Researcher: The target is a DUF2147 domain-containing protein from a Methylobacteriaceae bacterium.

Target sequence: MVSMFHGSNFVAVAMLTAAGLLPAHAGPKNRFDGNWSVEVITRHGKCDMYKWRIVVGGGKITDLQGNLAQATGGISARGRVAVVLTRGSDSLSATGSLSTQSGSGSWVSKSKGCSGEWRAERL

Starting minibinder: NDFELAGIDEEEVLREMKELLGDDEAERLFYFMKNNGGEIFLIAVAFALEDAEDLGASPEETRAAIRSIYEEFLEFRRRILQ

Folding the sequences together gives this model.
């Protein structure tokens, strides 16, 4: 129920920032905020498999183990995922969904010629 | 395609963008993203539209979110896609 939203809200704030999608939620933003373990599984191409610890804050990836990738996009209030990870000239796009404790989806890296699935578990 | 995997109806996204931004701006942003490697950013727009509806964001807030995502795409294109 959207009551007492006057002018702006957590959703609006998160939606307004280029670095933070979730306005207003903004927090939780908080439903999915926290630490996650994500397996990145290659199904096509000759890429390795990875298991990363990530931190989500305000519906955005704020830290990615591997430390050198930037993340844009984020996680919606429904837990839907649309993110792009970049490192140098390489990129990886991922979509999917999270629930309170887990998640799954697919990814593509055109720069590396690979694609596959990802699975997440809340830590 | 990426839109089907994400469960997104791109005609509906464009229609909603037109309602918020007007026909000219909506078409410029939508087709530039679609035709220049920005499909994942269009999916992010679709999710922002869902969030705005679910949480009752104002049209002004929603327009700002769409434009912010577009600016992220422009930076991505500049750095990665060239």
């Amino acid at each position: 129920m959207v009551s007492m939203f006057h002018g702006s809200n957590f959703v609006a704030v998160a939606m307004l920032t280029a670095a933070g999608l979730l306005p207003a939620h903004a927090g939780p933003k908080n439903r999915f905020d926290g630490n996650w373990s994500v397996e990145v599984i290659t199904r096509h191409g000759k890429c390795d498999m990875y298991k990363w610890r990530i931190v989500v804050g305000g519906g955005k990836i704020t830290d990615l183990q591997g430390n050198l990738a930037q993340a844009t996009g984020g996680i919606s209030a429904r837990g839907r995922v649309a993110v792009v990870l970049t490192r140098g000239s390489d990129s990886l796009s991922a979509t999917g969904s999270l629930s309170t404790q887990s998640g799954s989806g697919s990814w593509v890296s055109k720069s590396k010629g690979c694609s596959g699935e990802w699975r997440a578990e809340r830590l | 395609n990426d839109f089907e995997l994400a469960g997104i109806d791109e005609e509906e996204v464009l229609r909603e963008m037109k309602e918020l931004l007007g026909d000219d701006e909506a078409e410029r942003l939508f087709y530039f993203m679609k035709n220049n490697g920005g499909e994942i950013f269009l999916i992010a727009v679709a999710f922002a539209l869902e969030d705005a509806e679910d949480l009752g964001a104002s049209p002004e807030e929603t327009r700002a979110a769409i434009r912010s995502i577009y600016e992220e795409f422009l930076e991505f294109r500049r750095r990665i896609l060239q």

All structures and binding effects here are inferred by computation, not measured.

What does p.Phe73Trp do? Binder Phe73 has no stable contact with the target.

Modeller: Predicted affinity is lower, so the starting design remains the incumbent. Trp73 makes no lasting contact either, although the binder shifts and its Glu72 meets target Thr72. The contacts don't explain the loss.

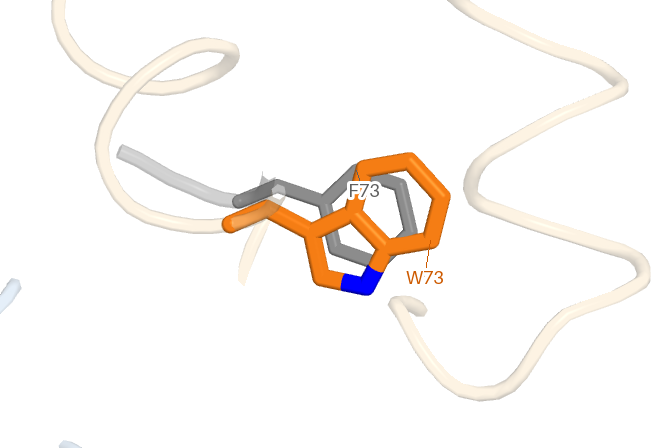
Binder p.Phe73Trp, with no target residue close enough to draw; close-ups show old side chains gray, new ones orange and target residues blue. Here and below, any dashes link polar atoms that lie close in one sampled model; the discussion ignores those that don't recur across predictions.

Researcher: And p.Asp2Phe? Asp2, in the binder's first helix, also lacks a stable contact.

Modeller: Predicted binding is improved, and this becomes the incumbent. The binder repositions, with Phe2 lying against target Ser93, Thr95 and Val108. The ring probably covers strand surface that a short, charged side chain leaves exposed.

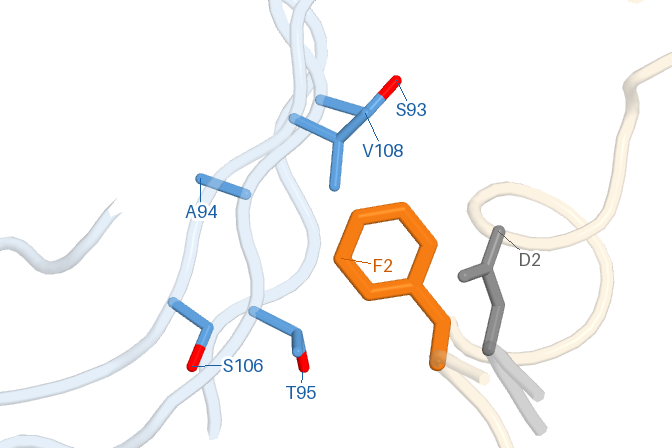
Binder p.Asp2Phe with target Ser93, Ala94, Thr95, Ser106 and Val108.

Researcher: What about p.Phe76Leu, in helix 5? Phe76 rests on target Val84 and Thr86.

Modeller: It brings a predicted gain and is kept. Leu76 holds the same partners, while the pose adjusts: binder Ile40 reaches target Val83, binder Asp51 meets target Leu22, and binder Glu61 hydrogen-bonds to target His25. The smaller hydrophobic side chain may let the binder settle better.

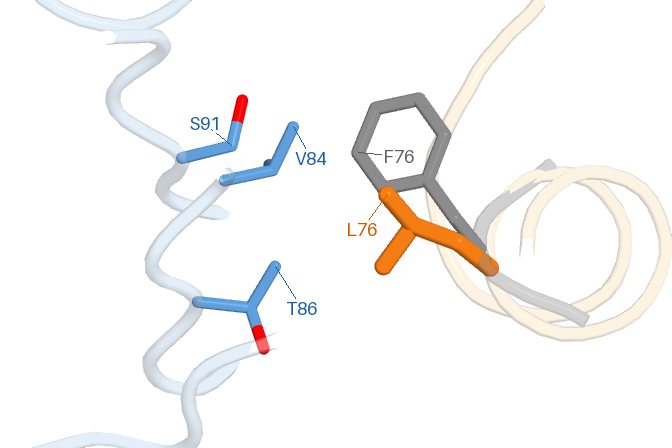
Binder p.Phe76Leu with target Val84, Thr86 and Ser91.

Researcher: How does p.Phe73Trp fare on this incumbent? Phe73 still has no regular partner on the target.

Modeller: Predicted binding is essentially unchanged, so Phe73 stays. Trp73 again finds no partner, and the Glu61 hydrogen bond to target His25 disappears at little apparent cost.

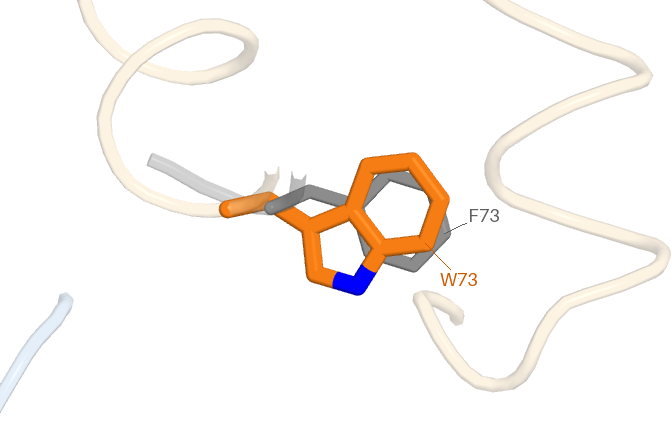
Binder p.Phe73Trp, with no target residue near enough to show.

Researcher: Take p.Ile40Val + p.Ala52Asn + p.Ile80Gln. Ile40 covers target Ala82, Val83, Val84 and Ser93, Ala52 touches target Leu22, and Ile80 grazes target Thr86 and Ser91.

Modeller: Predicted affinity is much lower, and the set is dropped. Val40 no longer reaches Ser93, Asn52 leaves Leu22, and Gln80 remains peripheral. As the binder moves, its Glu50 stops packing against target Arg80. Reduced hydrophobic coverage is a plausible cause, but no swap can be singled out.

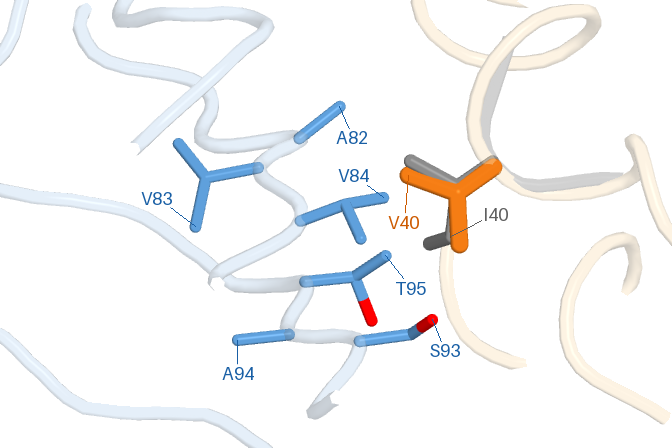
Binder p.Ile40Val with target Ala82, Val83, Val84, Ser93, Ala94 and Thr95.

Researcher: What happens with p.Phe47Asn? In helix 4, Phe47 sits against target Leu21, Arg80, Val81 and Ala82.

Modeller: The swap is predicted to be harmless, but it doesn't displace the incumbent. In an altered pose, Asn47 touches target Ser76 and Arg80, hydrogen-bonding to that arginine's backbone and side chain. Binder Ile8 and Ile43 also meet Arg80. These interactions may offset the lost ring.

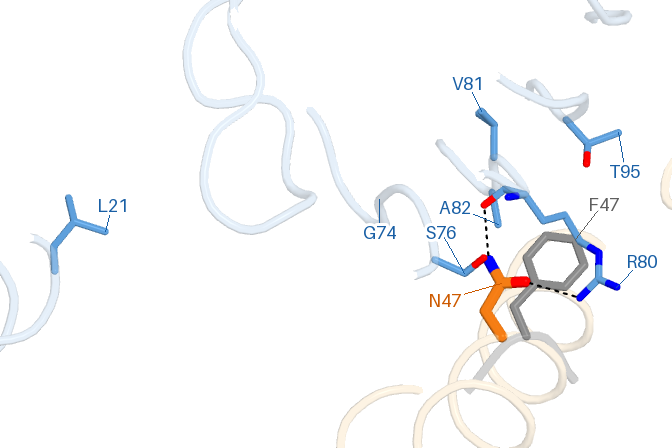
Binder p.Phe47Asn with target Leu21, Gly74, Ser76, Arg80, Val81, Ala82 and Thr95.

Researcher: And p.Phe2Tyr, where the ring lies on target Ser93, Thr95 and Val108?

Modeller: That gives a large predicted loss, so Phe2 stays. Tyr2 retains Ser93 and Val108 but loses Thr95, and the binder shifts, taking its Asp51 off target Leu22. The added hydroxyl may be hard to accommodate where the plain ring fits.

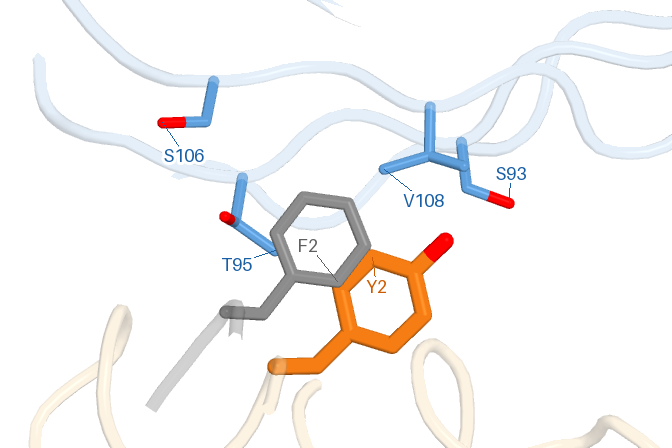
Binder p.Phe2Tyr with target Ser93, Thr95, Ser106 and Val108.

Researcher: Consider p.Phe41His + p.Glu50Arg + p.Glu72Ala. Phe41 touches target Thr72 and Val84. Glu50 forms salt bridges with target Arg78 and Arg80, while Glu72 pairs with target Lys60 and touches target Thr72.

Modeller: Predicted binding is sharply reduced, and the incumbent stands. No reliable placement emerges, so new contacts can't be described. Arg50 would bring positive charge toward the target's arginines, Ala72 cannot form a salt bridge, and His41 is more polar. Any of these could contribute.

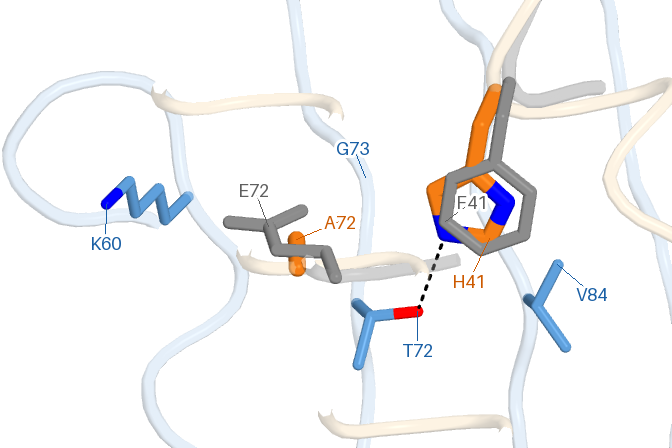
Binder p.Glu72Ala and p.Phe41His with target Lys60, Thr72, Gly73 and Val84.

Researcher: What of p.Ile8Trp + p.Glu50Gln + p.Ser68Tyr? Ile8 brushes target Arg80, Glu50 pairs with target Arg78 and Arg80, and Ser68 just reaches target Leu16.

Modeller: The combination is predicted to be very harmful and is discarded. Again the binder's position is uncertain. Losing Glu50's negative charge is a suspect shared with the previous step, but the bulky aromatics could also crowd the interface.

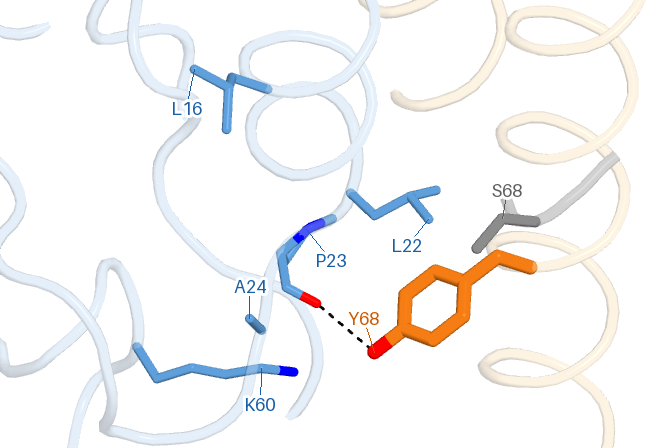
Binder p.Ser68Tyr with target Leu16, Leu22, Pro23, Ala24 and Lys60.

Researcher: How about p.Phe2Asp + p.Leu29Ile + p.Ser68Gln? Phe2 covers target Ser93, Thr95 and Val108, Leu29 has no stable target contact, and Ser68 skims target Leu16.

Modeller: Predicted affinity is far lower, so none is kept. Asp2 abandons its patch, Ile29 finds no partner, and Gln68 only brushes target Pro23. Removing the ring probably matters, given the earlier p.Asp2Phe step, though the other swaps may add to the loss.

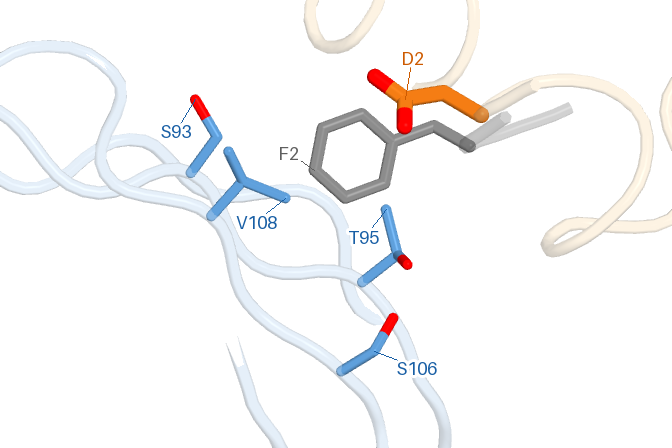
Binder p.Phe2Asp with target Ser93, Thr95, Ser106 and Val108.

Researcher: And p.Asp54Ser + p.Leu55Val + p.Ala57Ile? Asp54 forms a salt bridge with target Arg78, Leu55 leans on target His25, and Ala57 on target Leu22.

Modeller: The predicted loss is large, and the incumbent holds. Ser54 hardly reaches Arg78, while Val55 and Ile57 lose their partners. The binder moves, and its Glu50 also lets go of Arg78. Leaving that arginine unpaired may be costly, although the swaps' effects can't be separated.

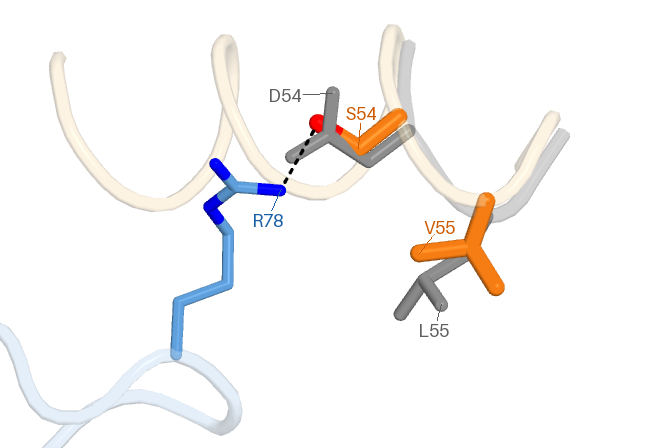
Binder p.Leu55Val and p.Asp54Ser with target Arg78, the old binder laid onto the new pose.

Researcher: What does p.Leu49Ile do? Leu49 is in helix 4, without a lasting target contact.

Modeller: Predicted affinity is about the same, and Leu49 stays. Ile49 doesn't engage the target either, which may be why a similar side chain is tolerated. Elsewhere, binder Phe2 picks up target Ala94 and binder Glu61 releases target His25.

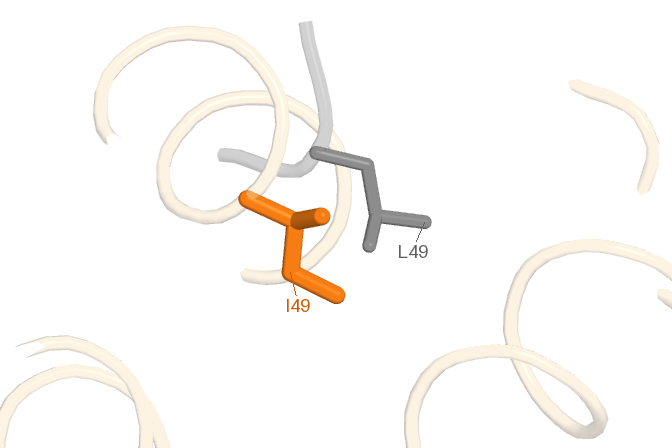
Binder p.Leu49Ile, with no target residue within drawing range.

Researcher: Take p.Ala44Val + p.Phe73Trp + p.Ile80Leu. Ala44 lightly touches target Leu21 and Ala82, Phe73 has no stable partner, and Ile80 grazes target Thr86 and Ser91.

Modeller: Predicted binding is improved, and all three enter the incumbent. Val44 packs against Leu21 and Ala82, Leu80 settles on Thr86, and Trp73 still lacks a partner. Binder Phe47 gains target Ser76, while binder Phe41 loses target Val84. Fuller hydrophobic packing at 44 and 80 is a likely explanation, though neither swap appears alone.

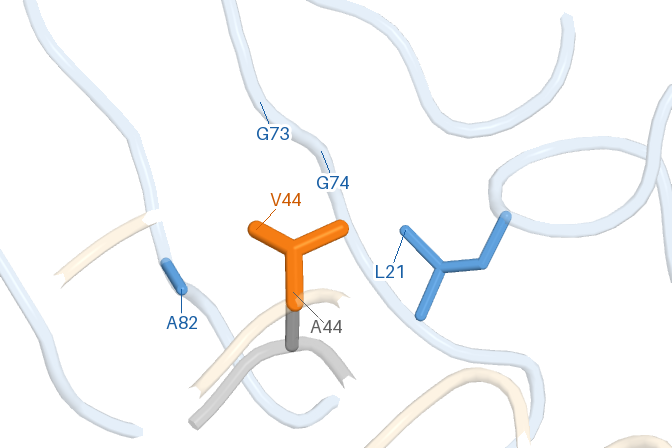
Binder p.Ala44Val with target Leu21, Gly73, Gly74 and Ala82.

Researcher: How does p.Phe47Asn behave here? Phe47 now contacts target Ser76, Arg80, Val81 and Ala82.

Modeller: It is predicted to be neutral, so Phe47 remains. Asn47 again hydrogen-bonds to target Arg80. The pose changes, costing binder Val44 its contact with target Leu21 and binder Glu72 its salt bridge to target Lys60. The new hydrogen bonds seem to help balance these losses.

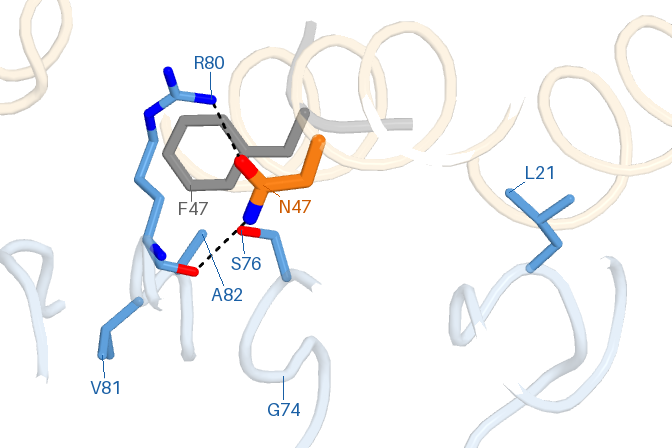
Binder p.Phe47Asn with target Leu21, Gly74, Ser76, Arg80, Val81 and Ala82.

Researcher: And p.Phe47Val, replacing that same ring on target Ser76, Arg80, Val81 and Ala82?

Modeller: Predicted binding is greatly reduced, and the swap is rejected. Val47 only grazes Ser76, Arg80 and Ala82. The binder shifts, pulling its Phe2 off target Ser93 and Thr95, and its Ile40 off target Ala82. Valine offers neither phenylalanine's reach nor asparagine's side-chain hydrogen bonds, which may explain the difference.

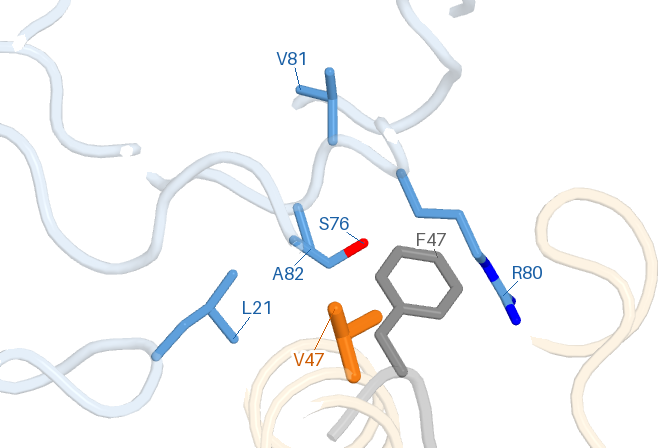
Binder p.Phe47Val with target Leu21, Ser76, Arg80, Val81 and Ala82.

Researcher: What about p.Arg77His? Binder Arg77, in helix 5, has no consistent target contact.

Modeller: Predicted binding is effectively unchanged, so the incumbent stays. His77 has no partner either, suggesting that this position matters little to the interface. Binder Val44 loses target Leu21 without an evident penalty.

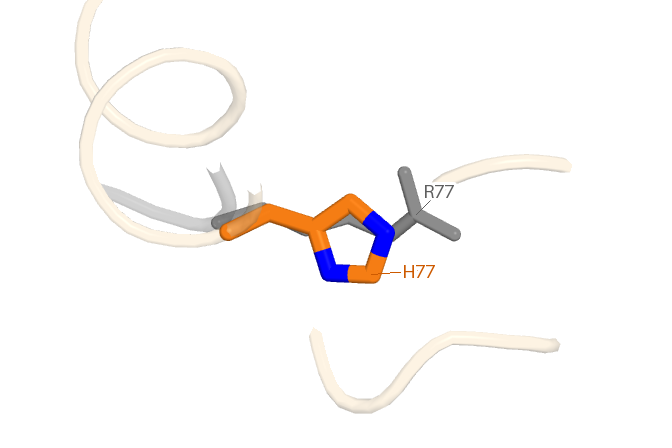
Binder p.Arg77His, with no target residue close enough to appear.

Researcher: Which design is best overall?

Modeller: The one carrying p.Asp2Phe + p.Ala44Val + p.Phe73Trp + p.Phe76Leu + p.Ile80Leu. Its predicted binding is greatly improved over the start, and its interface is modelled with confidence.

Final sequence: NFFELAGIDEEEVLREMKELLGDDEAERLFYFMKNNGGEIFLIVVAFALEDAEDLGASPEETRAAIRSIYEEWLELRRRLLQ

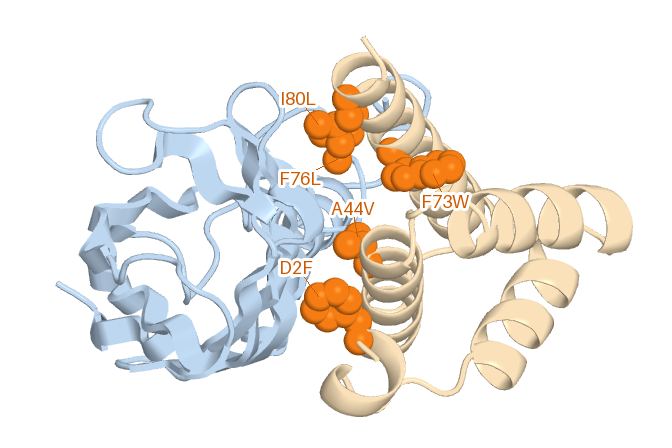
The final complex, with the target pale blue, the binder pale orange and side chains that differ from the start as orange spheres.

Researcher: What does this target want from a binder?

Modeller: The predictions favor well-fitted hydrophobic side chains across its strands: binder Phe2 on target Ser93, Thr95 and Val108, binder Ile40 and Val44 around target Ala82, and binder Leu76 and Leu80 around target Thr86. Bigger isn't always preferred, since leucine outperforms phenylalanine at 76. Binder position 47 takes either a phenylalanine that packs or an asparagine that hydrogen-bonds to target Arg80.

They also favor keeping the binder's acids, with Glu50 and Asp54 facing target Arg78, Glu50 also pairing with target Arg80, and Glu72 facing target Lys60, though that evidence comes from combined swaps. Binder Asp51 and Arg79 supply hydrogen bonds to the backbone of target Ala77 and to target Gln70, respectively.

The predictions argue against tyrosine or aspartate at binder position 2, valine at 47, and combinations that remove the negative charge beside the target's arginines.